The target is a Streptomyces protein of the DUF6197 family, possibly shown here as a single domain: MTTVSPEQTASILTASADYIETHGWHQGSLRNPNGAVCAMGAITTIAPPDANRQTSAAERVALAALARYLDLKPEPGDTSPIAMNPGLLVSAWNDDAEDADQVITAMRHTAKDLLGGAQ

The binder is a nanobody, and the design work starts from this sequence: QVQLAESGGGLVQAGGSLRLSCAASGRTSRLRIMGWFRQAPGKERDFVAGIDARIGIIYYADSVKGRFTITRDNYKNTLYLQMDSLKPEDTAVYYCKGYLFRRSARRLRSVWGQGTLVTVSS

Computed backbone of the complex, before any changes:
């Protein structure tokens, strides 16, 4: 019944890329004092919240889609919930990225891929 | 390079408490996610608790929820595990684990401490 469509996910990722482009890109935490954000921080800001929850289904699906597009992997054999969290993988990748363009481009390409490149 | 050093293990009676520490040193700027694992004799190393303090996410194994508390002091680069209401089943070598992102492999890799023994007598 509750669904997060590929279209909604693509919309969140596109808006998240635009948010970083407008407000600045950050590494190290979700947000700096000037309002710049990392990839996860942008998605957290854009994704609609669920009532009485801190992490929405929309946020989780968008982070998972980005991690999948980037082919981010936990350490082999580690099935702990901390190691399997796509948001933690995306955050680690963000902090290793060379510049904002790598992050913005990945979000936009993930959004395009979700829509099947239906052109 | 990152090194992790655990301390605080020891012998304690059931119902007692211990606090484990894990001091991180070296190139800790990329040490984002940390956790505790334990290995009882003859068993595999099991997850106990994990934390990403940057984004406020904490996980506990079901067997320790409500009894153990994980915290991290970002200024001291030290991870803690407060263990209360200890049971003989908690007897194990406790390992601190840090997760580092390896860019060329697009993957997390681990660094481990050497472990600290906790023995809970009945």
């Amino acid at each position: 019944m509750t669904t997060v469509s590929p279209e909604q996910t693509a919309s969140i990722l596109t808006a998240s890329a635009d948010y970083i482009e407008t407000h600045g890109w950050h590494q190290g935490s979700l947000r700096n004092p000037n309002g710049a954000v990392c990839a996860m921080g942008a998605i957290t800001t854009i994704a609609p919240p669920d009532a009485n929850r801190q992490t929405s289904a929309a946020e989780r699906v968008a982070l998972a889609a980005l991690a999948r597009y980037l082919d981010l992997k936990p350490e082999p054999g580690d099935t702990s919930p901390i190691a399997m969290n796509p948001g933690l993988l995306v955050s680690a990748w963000n902090d290793d990225a060379e510049d904002a363009d790598q992050v913005i481009t990945a979000m936009r390409h993930t959004a395009k891929d979700l829509l099947g490149g239906a052109q | 390079q990152v090194q992790l050093a655990e301390s605080g293990g020891g012998l304690v009676q059931a119902g007692g408490s211990l606090r484990l520490s894990c001091a991180a040193s070296g190139r800790t700027s990329r040490l984002r996610i940390m956790g505790w694992f334990r290995q009882a004799p003859g068993k595999e190393r099991d997850f106990v608790a994990g934390i990403d303090a940057r984004i406020g996410i904490i996980y506990y194994a079901d067997s320790v929820k409500g009894r153990f508390t994980i915290t991290r002091d970002n200024y001291k680069n030290t991870l803690y595990l407060q263990m209360d209401s200890l049971k003989p089943e908690d007897t194990a070598v406790y390992y601190c684990k840090g997760y580092l992102f390896r860019r060329s492999a697009r993957r997390l890799r681990s660094v481990w401490g050497q472990g600290t023994l906790v023995t809970v007598s009945s």

Residues are numbered sequentially along each chain as shown, not by an antibody scheme. Every structure here is computed, and every verdict on binding is a prediction read from a modelled interface, not a measurement.

In the starting model, all three binding loops and part of the framework meet the target. From CDR1, Arg32 forms a salt bridge with target Asp95, while Ile33 packs against target Ile82 and Leu88. In CDR2, Arg54, Ile55 and Tyr59 reach target residues from Gly28 to Asp95. CDR3 supplies the most contacts: Phe101 lies against target Leu72, Ala92, Trp93 and Asp96, and Leu108 pairs through its backbone with target Lys73 and Glu75. This is the first current lead, and each design below changes whichever lead stands at that point.

The first design puts tyrosine in place of Lys97 and tryptophan in place of Leu108, both in CDR3. It is expected to be a much weaker binder, and the lead stays. Lys97 forms salt bridges with target Glu75 and Asp78; Leu108 adds packing on target Leu89 to its backbone pairing. Neither new side chain has a reliable modelled position. Tyrosine cannot replace lysine's positive charge, which may be part of the loss, but the two mutations are not separated.

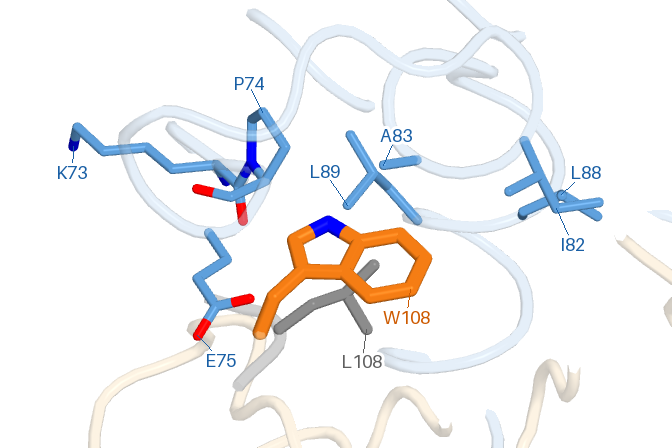
Tryptophan in place of Leu108, with the old side chain gray, the new one orange and target residues including Lys73, Glu75 and Leu89 blue. Each close-up shows one of several predicted models, with close polar atoms joined by dashes; the text goes by what most predictions agree on, which may be fewer bonds.

The next design has lysine in place of Arg32 in CDR1 and glycine in place of Arg103 in CDR3. It comes out behind in the prediction and is dropped. Lys32 keeps the positive charge but makes no steady contact, losing the bridge to target Asp95. Arg103 bridges target Asp96, and glycine, with no side chain, cannot. Ile55 also loses its packing on target Leu88. The shares of blame remain unknown.

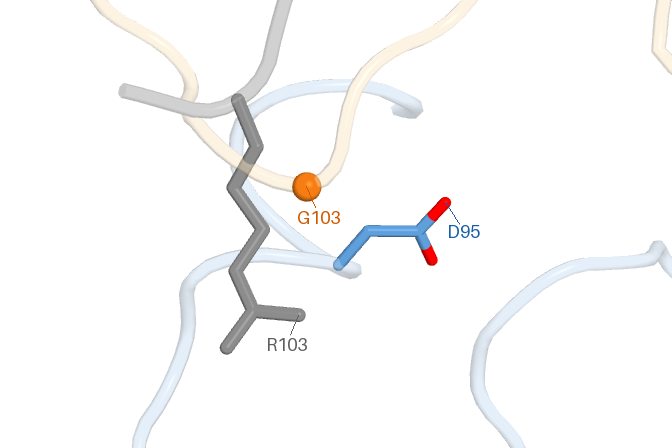
Glycine in place of Arg103, shown with target Asp95.

Lysine in place of Tyr99 is then combined with tyrosine in place of Leu108. The predicted effect is strongly negative, so the lead is unchanged. Tyr99 hydrogen-bonds to target Asp78 and Ser80 and packs on target Ile82 and Ala83. Lysine lacks the aromatic ring for that greasy patch, a plausible cost, though the new contacts cannot be read with confidence and Leu108 changes too.

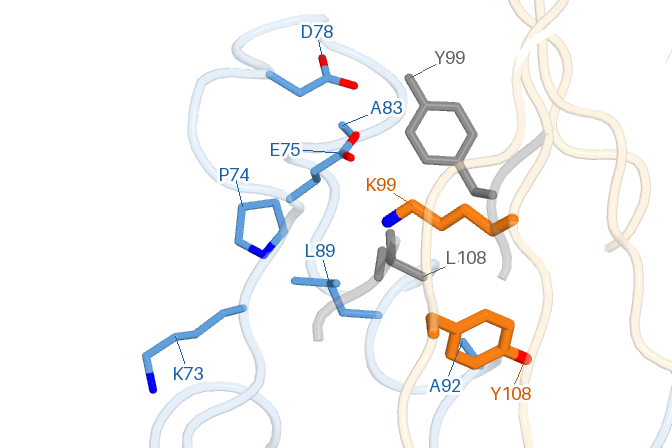
Lysine in place of Tyr99 and tyrosine in place of Leu108, near target Lys73, Asp78, Ala83 and Leu89.

Methionine in place of Arg32 and tyrosine in place of Phe101 make up the following design. A large predicted loss results, and neither mutation is kept. Methionine has no charge to offer target Asp95, which probably hurts. Tyr101 is still aromatic but brings a polar hydroxyl to a site where Phe101 packs on target Leu72, Ala92 and Trp93. Neither replacement is placed reliably, so the pair cannot be untangled.

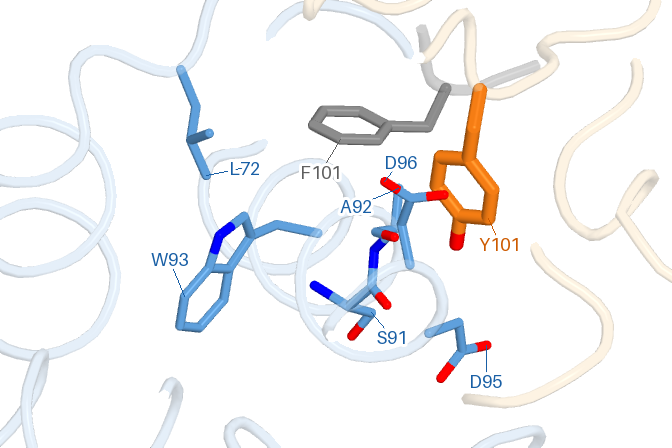
Tyrosine in place of Phe101, near target Leu72, Ala92, Trp93 and Asp96.

With tryptophan in place of Tyr59 in CDR2 and arginine in place of Leu108, the design is predicted to bind far less well than the current lead, which remains in place. Tyr59 packs on target Pro81 and Ile82 and hydrogen-bonds to target Asn85. Arg108 would bring positive charge close to target Lys73, a likely source of repulsion. The model gives no dependable position for either new side chain.

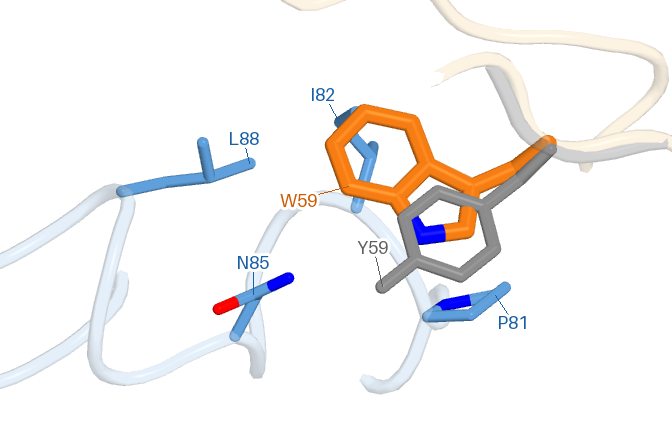
Tryptophan in place of Tyr59, near target Pro81, Ile82, Asn85 and Leu88.

Aspartate in place of Arg32 is tested alone. This mutation is predicted to diminish binding, and Arg32 stays. Arginine packs on target Ser91 and bridges target Asp95; aspartate finds no steady partner, and Ile55 loses target Leu88 as well. Negative charge facing a negative target residue is the likely problem.

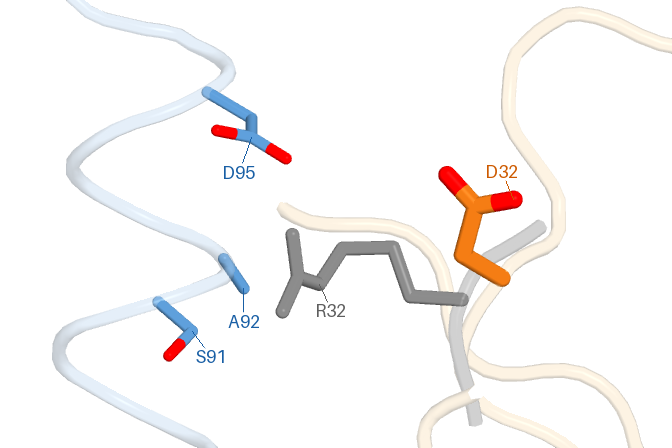
Aspartate in place of Arg32, near target Ser91, Ala92 and Asp95.

Another design carries lysine in place of Arg30 in CDR1 and phenylalanine in place of Arg54 in CDR2. Predicted binding is about level with the current lead, so neither is carried forward. Lys30 gains a salt bridge with target Asp96, whereas Phe54 gives up the one Arg54 makes with target Asp95 and keeps only slight contact with target Gly28 and Ser29. The charge gained and the charge lost may offset each other.

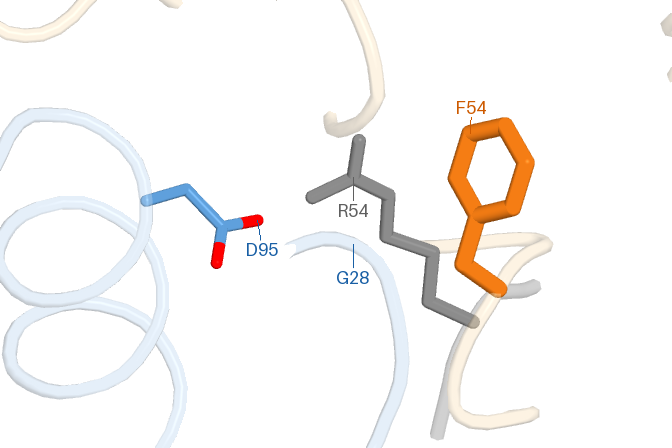
Phenylalanine in place of Arg54, near target Gly28 and Asp95.

Serine in place of Phe101 gives a single-mutation view of that CDR3 position. The design is expected to be a far weaker binder, and Phe101 is retained. Of its four packing partners on the target, serine keeps only Ala92. The backbone of Ala105 gains a hydrogen bond to target Asp96, but Asp52 and Ile55 both lose contact with target Leu88. Serine is probably too small and too polar to fill the space of an aromatic ring here.

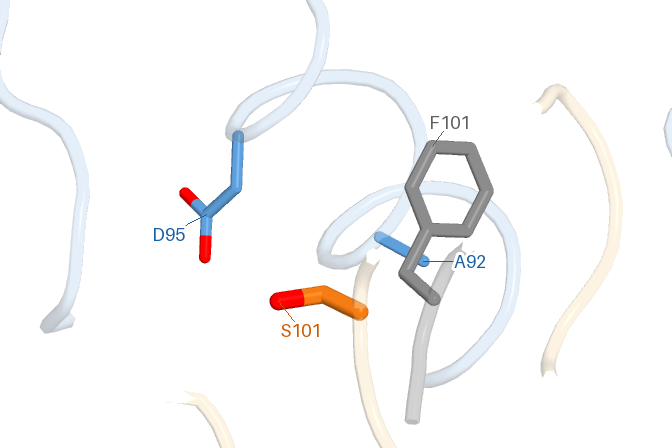
Serine in place of Phe101, shown with target Ala92 and Asp95.

Phenylalanine in place of Gly50 in CDR2 comes together with threonine in place of Ser110 in CDR3. The prediction puts this design far behind, and the lead holds. Gly50 sits lightly near target Ile82, and Ser110 hydrogen-bonds to target Glu75, partly through its backbone. The new contacts are not modelled reliably. Phenylalanine's bulk may not fit where glycine had no side chain, but threonine's part is unresolved.

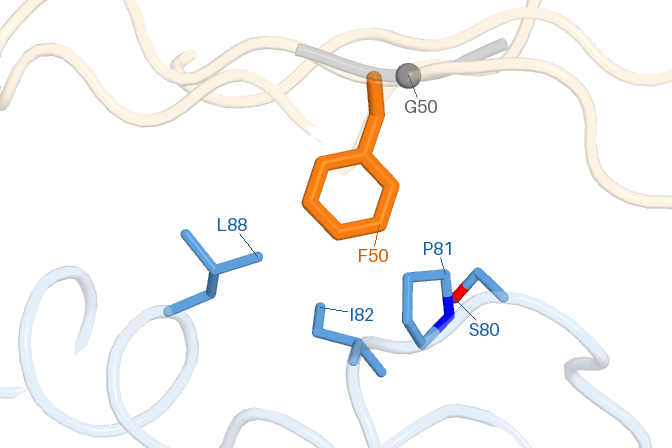
Phenylalanine in place of Gly50, near target Ser80, Pro81, Ile82 and Leu88.

Glycine in place of Asp52 in CDR2 is paired with threonine in place of Leu100 in CDR3. This design is expected to be a stronger binder, and both mutations enter the current lead. Asp52 packs on target Leu88, and Gly52 hardly meets it; position 100 has no steady contact before or after. Elsewhere, Arg32 moves its salt bridge from target Asp95 to Asp96, and Ile57 takes over packing on target Met40 from Ile55. Removing a charged side chain from beside a greasy leucine may help, though Thr100 could also contribute.

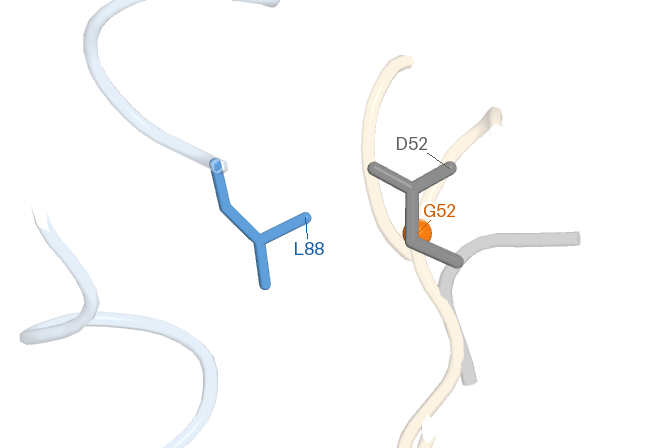
Glycine in place of Asp52, shown with target Leu88.

Isoleucine in place of Leu108 is a lone mutation on this lead. It brings a large predicted loss and is rejected. Leu108 pairs through its backbone with target Lys73 and packs on target Pro74, Ala83 and Leu89. Isoleucine is equally greasy and of similar size, so its different branching may matter, but its modelled position is too uncertain to show how.

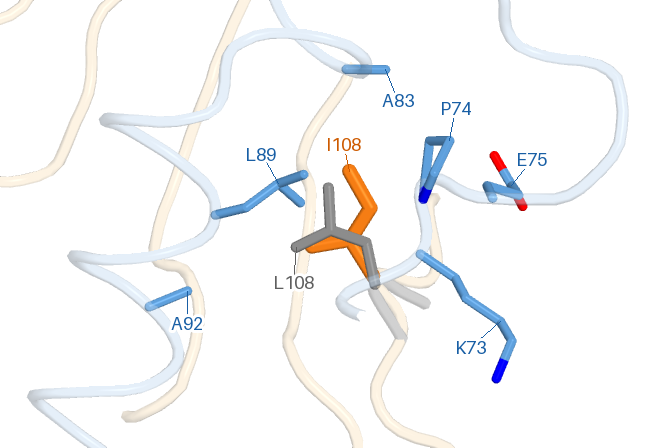
Isoleucine in place of Leu108, near target Lys73, Pro74, Ala83 and Leu89.

Tryptophan in place of Phe101 is tried with glutamate in place of Ser110. The design ranks behind the current lead and is set aside. Trp101 keeps all four target partners of Phe101, so lost packing there does not account for the result. Glu110 still meets target Glu75 but sits close to target Asp78, and crowding negative charges together is a likely penalty. Lys97 also loses its bridge to target Glu75.

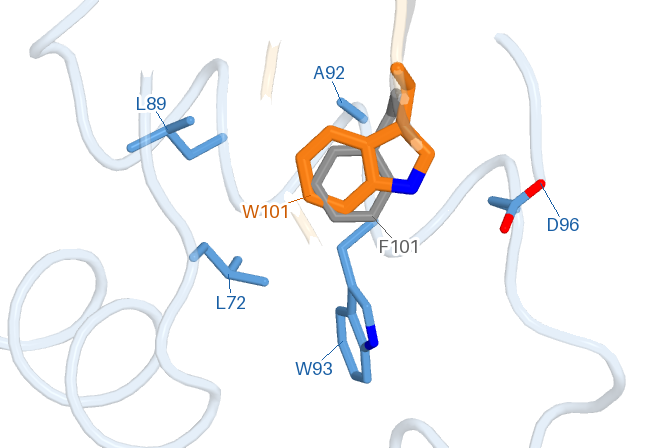
Tryptophan in place of Phe101, near target Leu72, Ala92, Trp93 and Asp96.

Glutamate in place of Arg109, in CDR3, is the sole mutation in the next design. It is predicted to boost binding and becomes part of the current lead. Both arginine and glutamate only graze target Glu75. Nothing in the contacts explains the gain, and glutamate beside glutamate would not ordinarily suggest one.

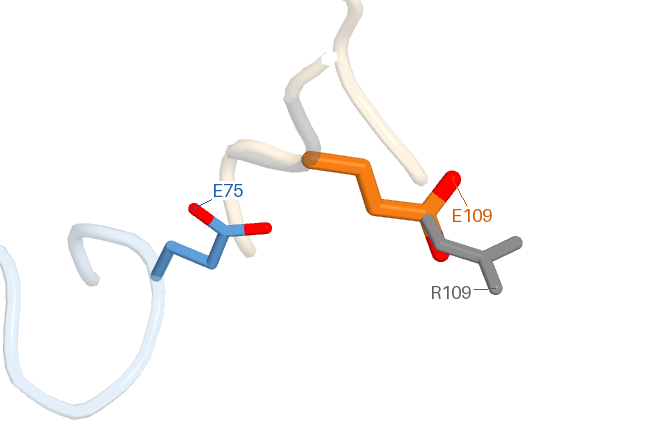
Glutamate in place of Arg109, shown with target Glu75.

Arginine in place of Ser104 and leucine in place of Ala105 alter the middle of CDR3. No real change in binding is predicted, and the lead keeps its serine and alanine. Position 104 has no steady contact either way. The backbone of Ala105 hydrogen-bonds to target Lys73, and Leu105 loses that bond. Why this costs so little is not clear from the contacts.

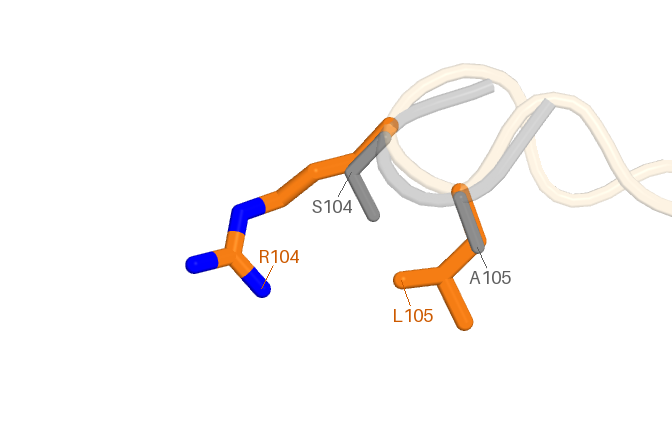
Arginine in place of Ser104 and leucine in place of Ala105.

Aspartate in place of Glu109 asks whether a shorter acid serves equally well. The design is predicted to match the current lead, which keeps glutamate. Aspartate loses even the faint touch on target Glu75, in line with a position that depends little on direct contact.

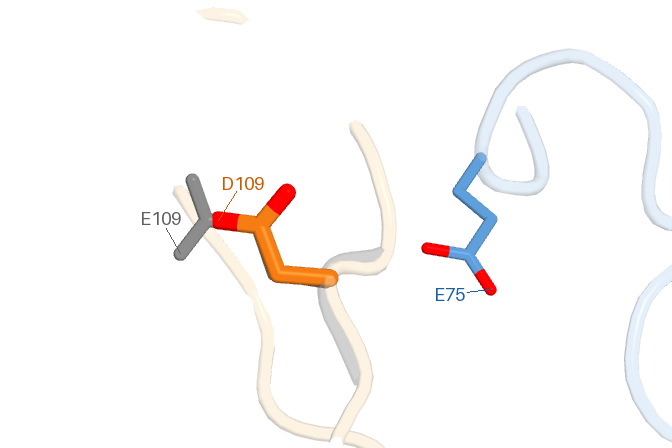
Aspartate in place of Glu109, shown with target Glu75.

Isoleucine in place of Leu108 returns, now alongside Glu109. Again the predicted effect is strongly negative, and leucine stays. This time the new contacts can be read: Ile108 still packs on target Leu89 but loses target Pro74 and Ala83 and the backbone pairing with target Lys73. Isoleucine branches nearer the backbone than leucine does, which may disturb this fit.

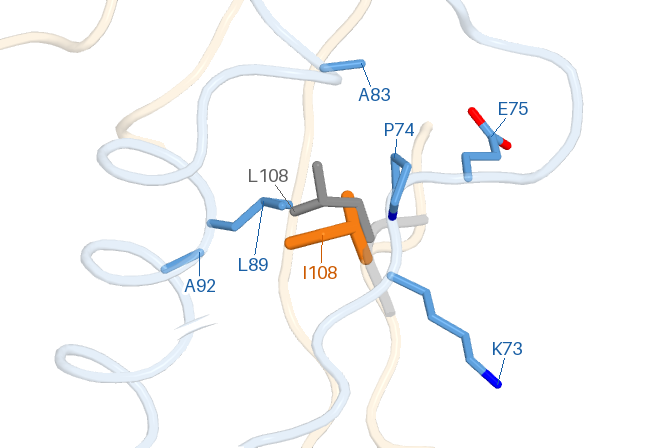
Isoleucine in place of Leu108 on the updated lead, near target Lys73, Pro74, Ala83 and Leu89.

Valine in place of Ala53 in CDR2 joins lysine in place of Arg103 in CDR3. The design comes out ahead in the prediction, and both mutations are adopted. Arg103 bridges target Asp96 and packs on target Trp93, Asp96 and Ala97; Lys103 packs on Asp96 and bridges target Glu98 instead. Val53 has no steady contact, yet neighboring Ile55 gains packing on target Leu30, Leu88 and Ser91. Keeping a positive charge at 103 fits this acidic stretch, but the gain cannot be assigned to either mutation.

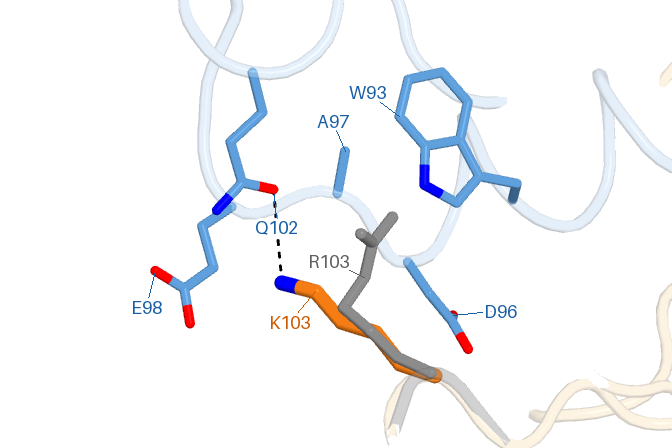
Lysine in place of Arg103, near target Trp93, Asp96, Ala97 and Glu98.

Alanine in place of Val53 is combined with glycine in place of Arg54. A predicted loss follows, so valine and arginine remain. Neither residue at 53 makes steady contact. Arg54 packs on target Gly28, while Gly54 only brushes target Leu30; having no side chain, it has little to pack with. The separate effects are unknown.

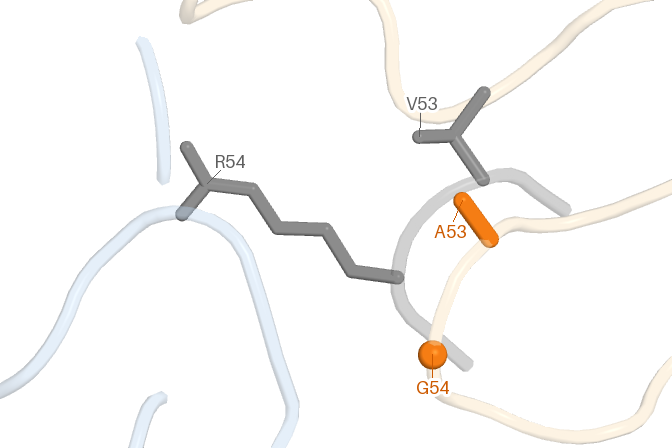
Glycine in place of Arg54 and alanine in place of Val53.

The overall best is therefore the lead carrying Gly52, Val53, Thr100, Lys103 and Glu109, predicted to bind far better than the starting design: QVQLAESGGGLVQAGGSLRLSCAASGRTSRLRIMGWFRQAPGKERDFVAGIGVRIGIIYYADSVKGRFTITRDNYKNTLYLQMDSLKPEDTAVYYCKGYTFRKSARRLESVWGQGTLVTVSS

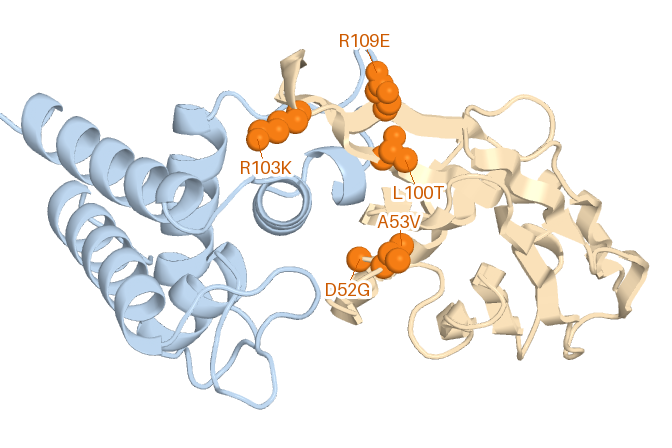
The whole final complex, with the target pale blue, the binder pale orange and the side chains that differ from the start as orange spheres.

Taken together, the predictions favor a binder that fills greasy patches on this target and places positive charge against its acidic residues. Leu108 is the firmest anchor: isoleucine alone fails badly twice, and the designs with tryptophan, tyrosine or arginine there also fall far behind, though each carries a second mutation. Position 101 wants a large aromatic side chain. Serine alone costs a great deal, and phenylalanine remains the safest choice, since tyrosine and tryptophan appear only in weaker paired designs.

Around target Asp95, Asp96 and Glu98, positive side chains are favored. Arg32 should stay; aspartate alone weakens predicted binding, and lysine and methionine do no better in pairs. Lysine suits position 103 in the best design, while arginine at 54 is worth keeping with less certainty. Tyr59, Tyr99, Lys97 and Ser110 make useful-looking contacts, but their replacements were only tested in company. The predictions also favor small Gly52 beside target Leu88 and an acid at 109, the latter for reasons the contacts do not show. What they advise against is negative charge at 32, a small polar residue at 101, and any of the tested substitutes for Leu108.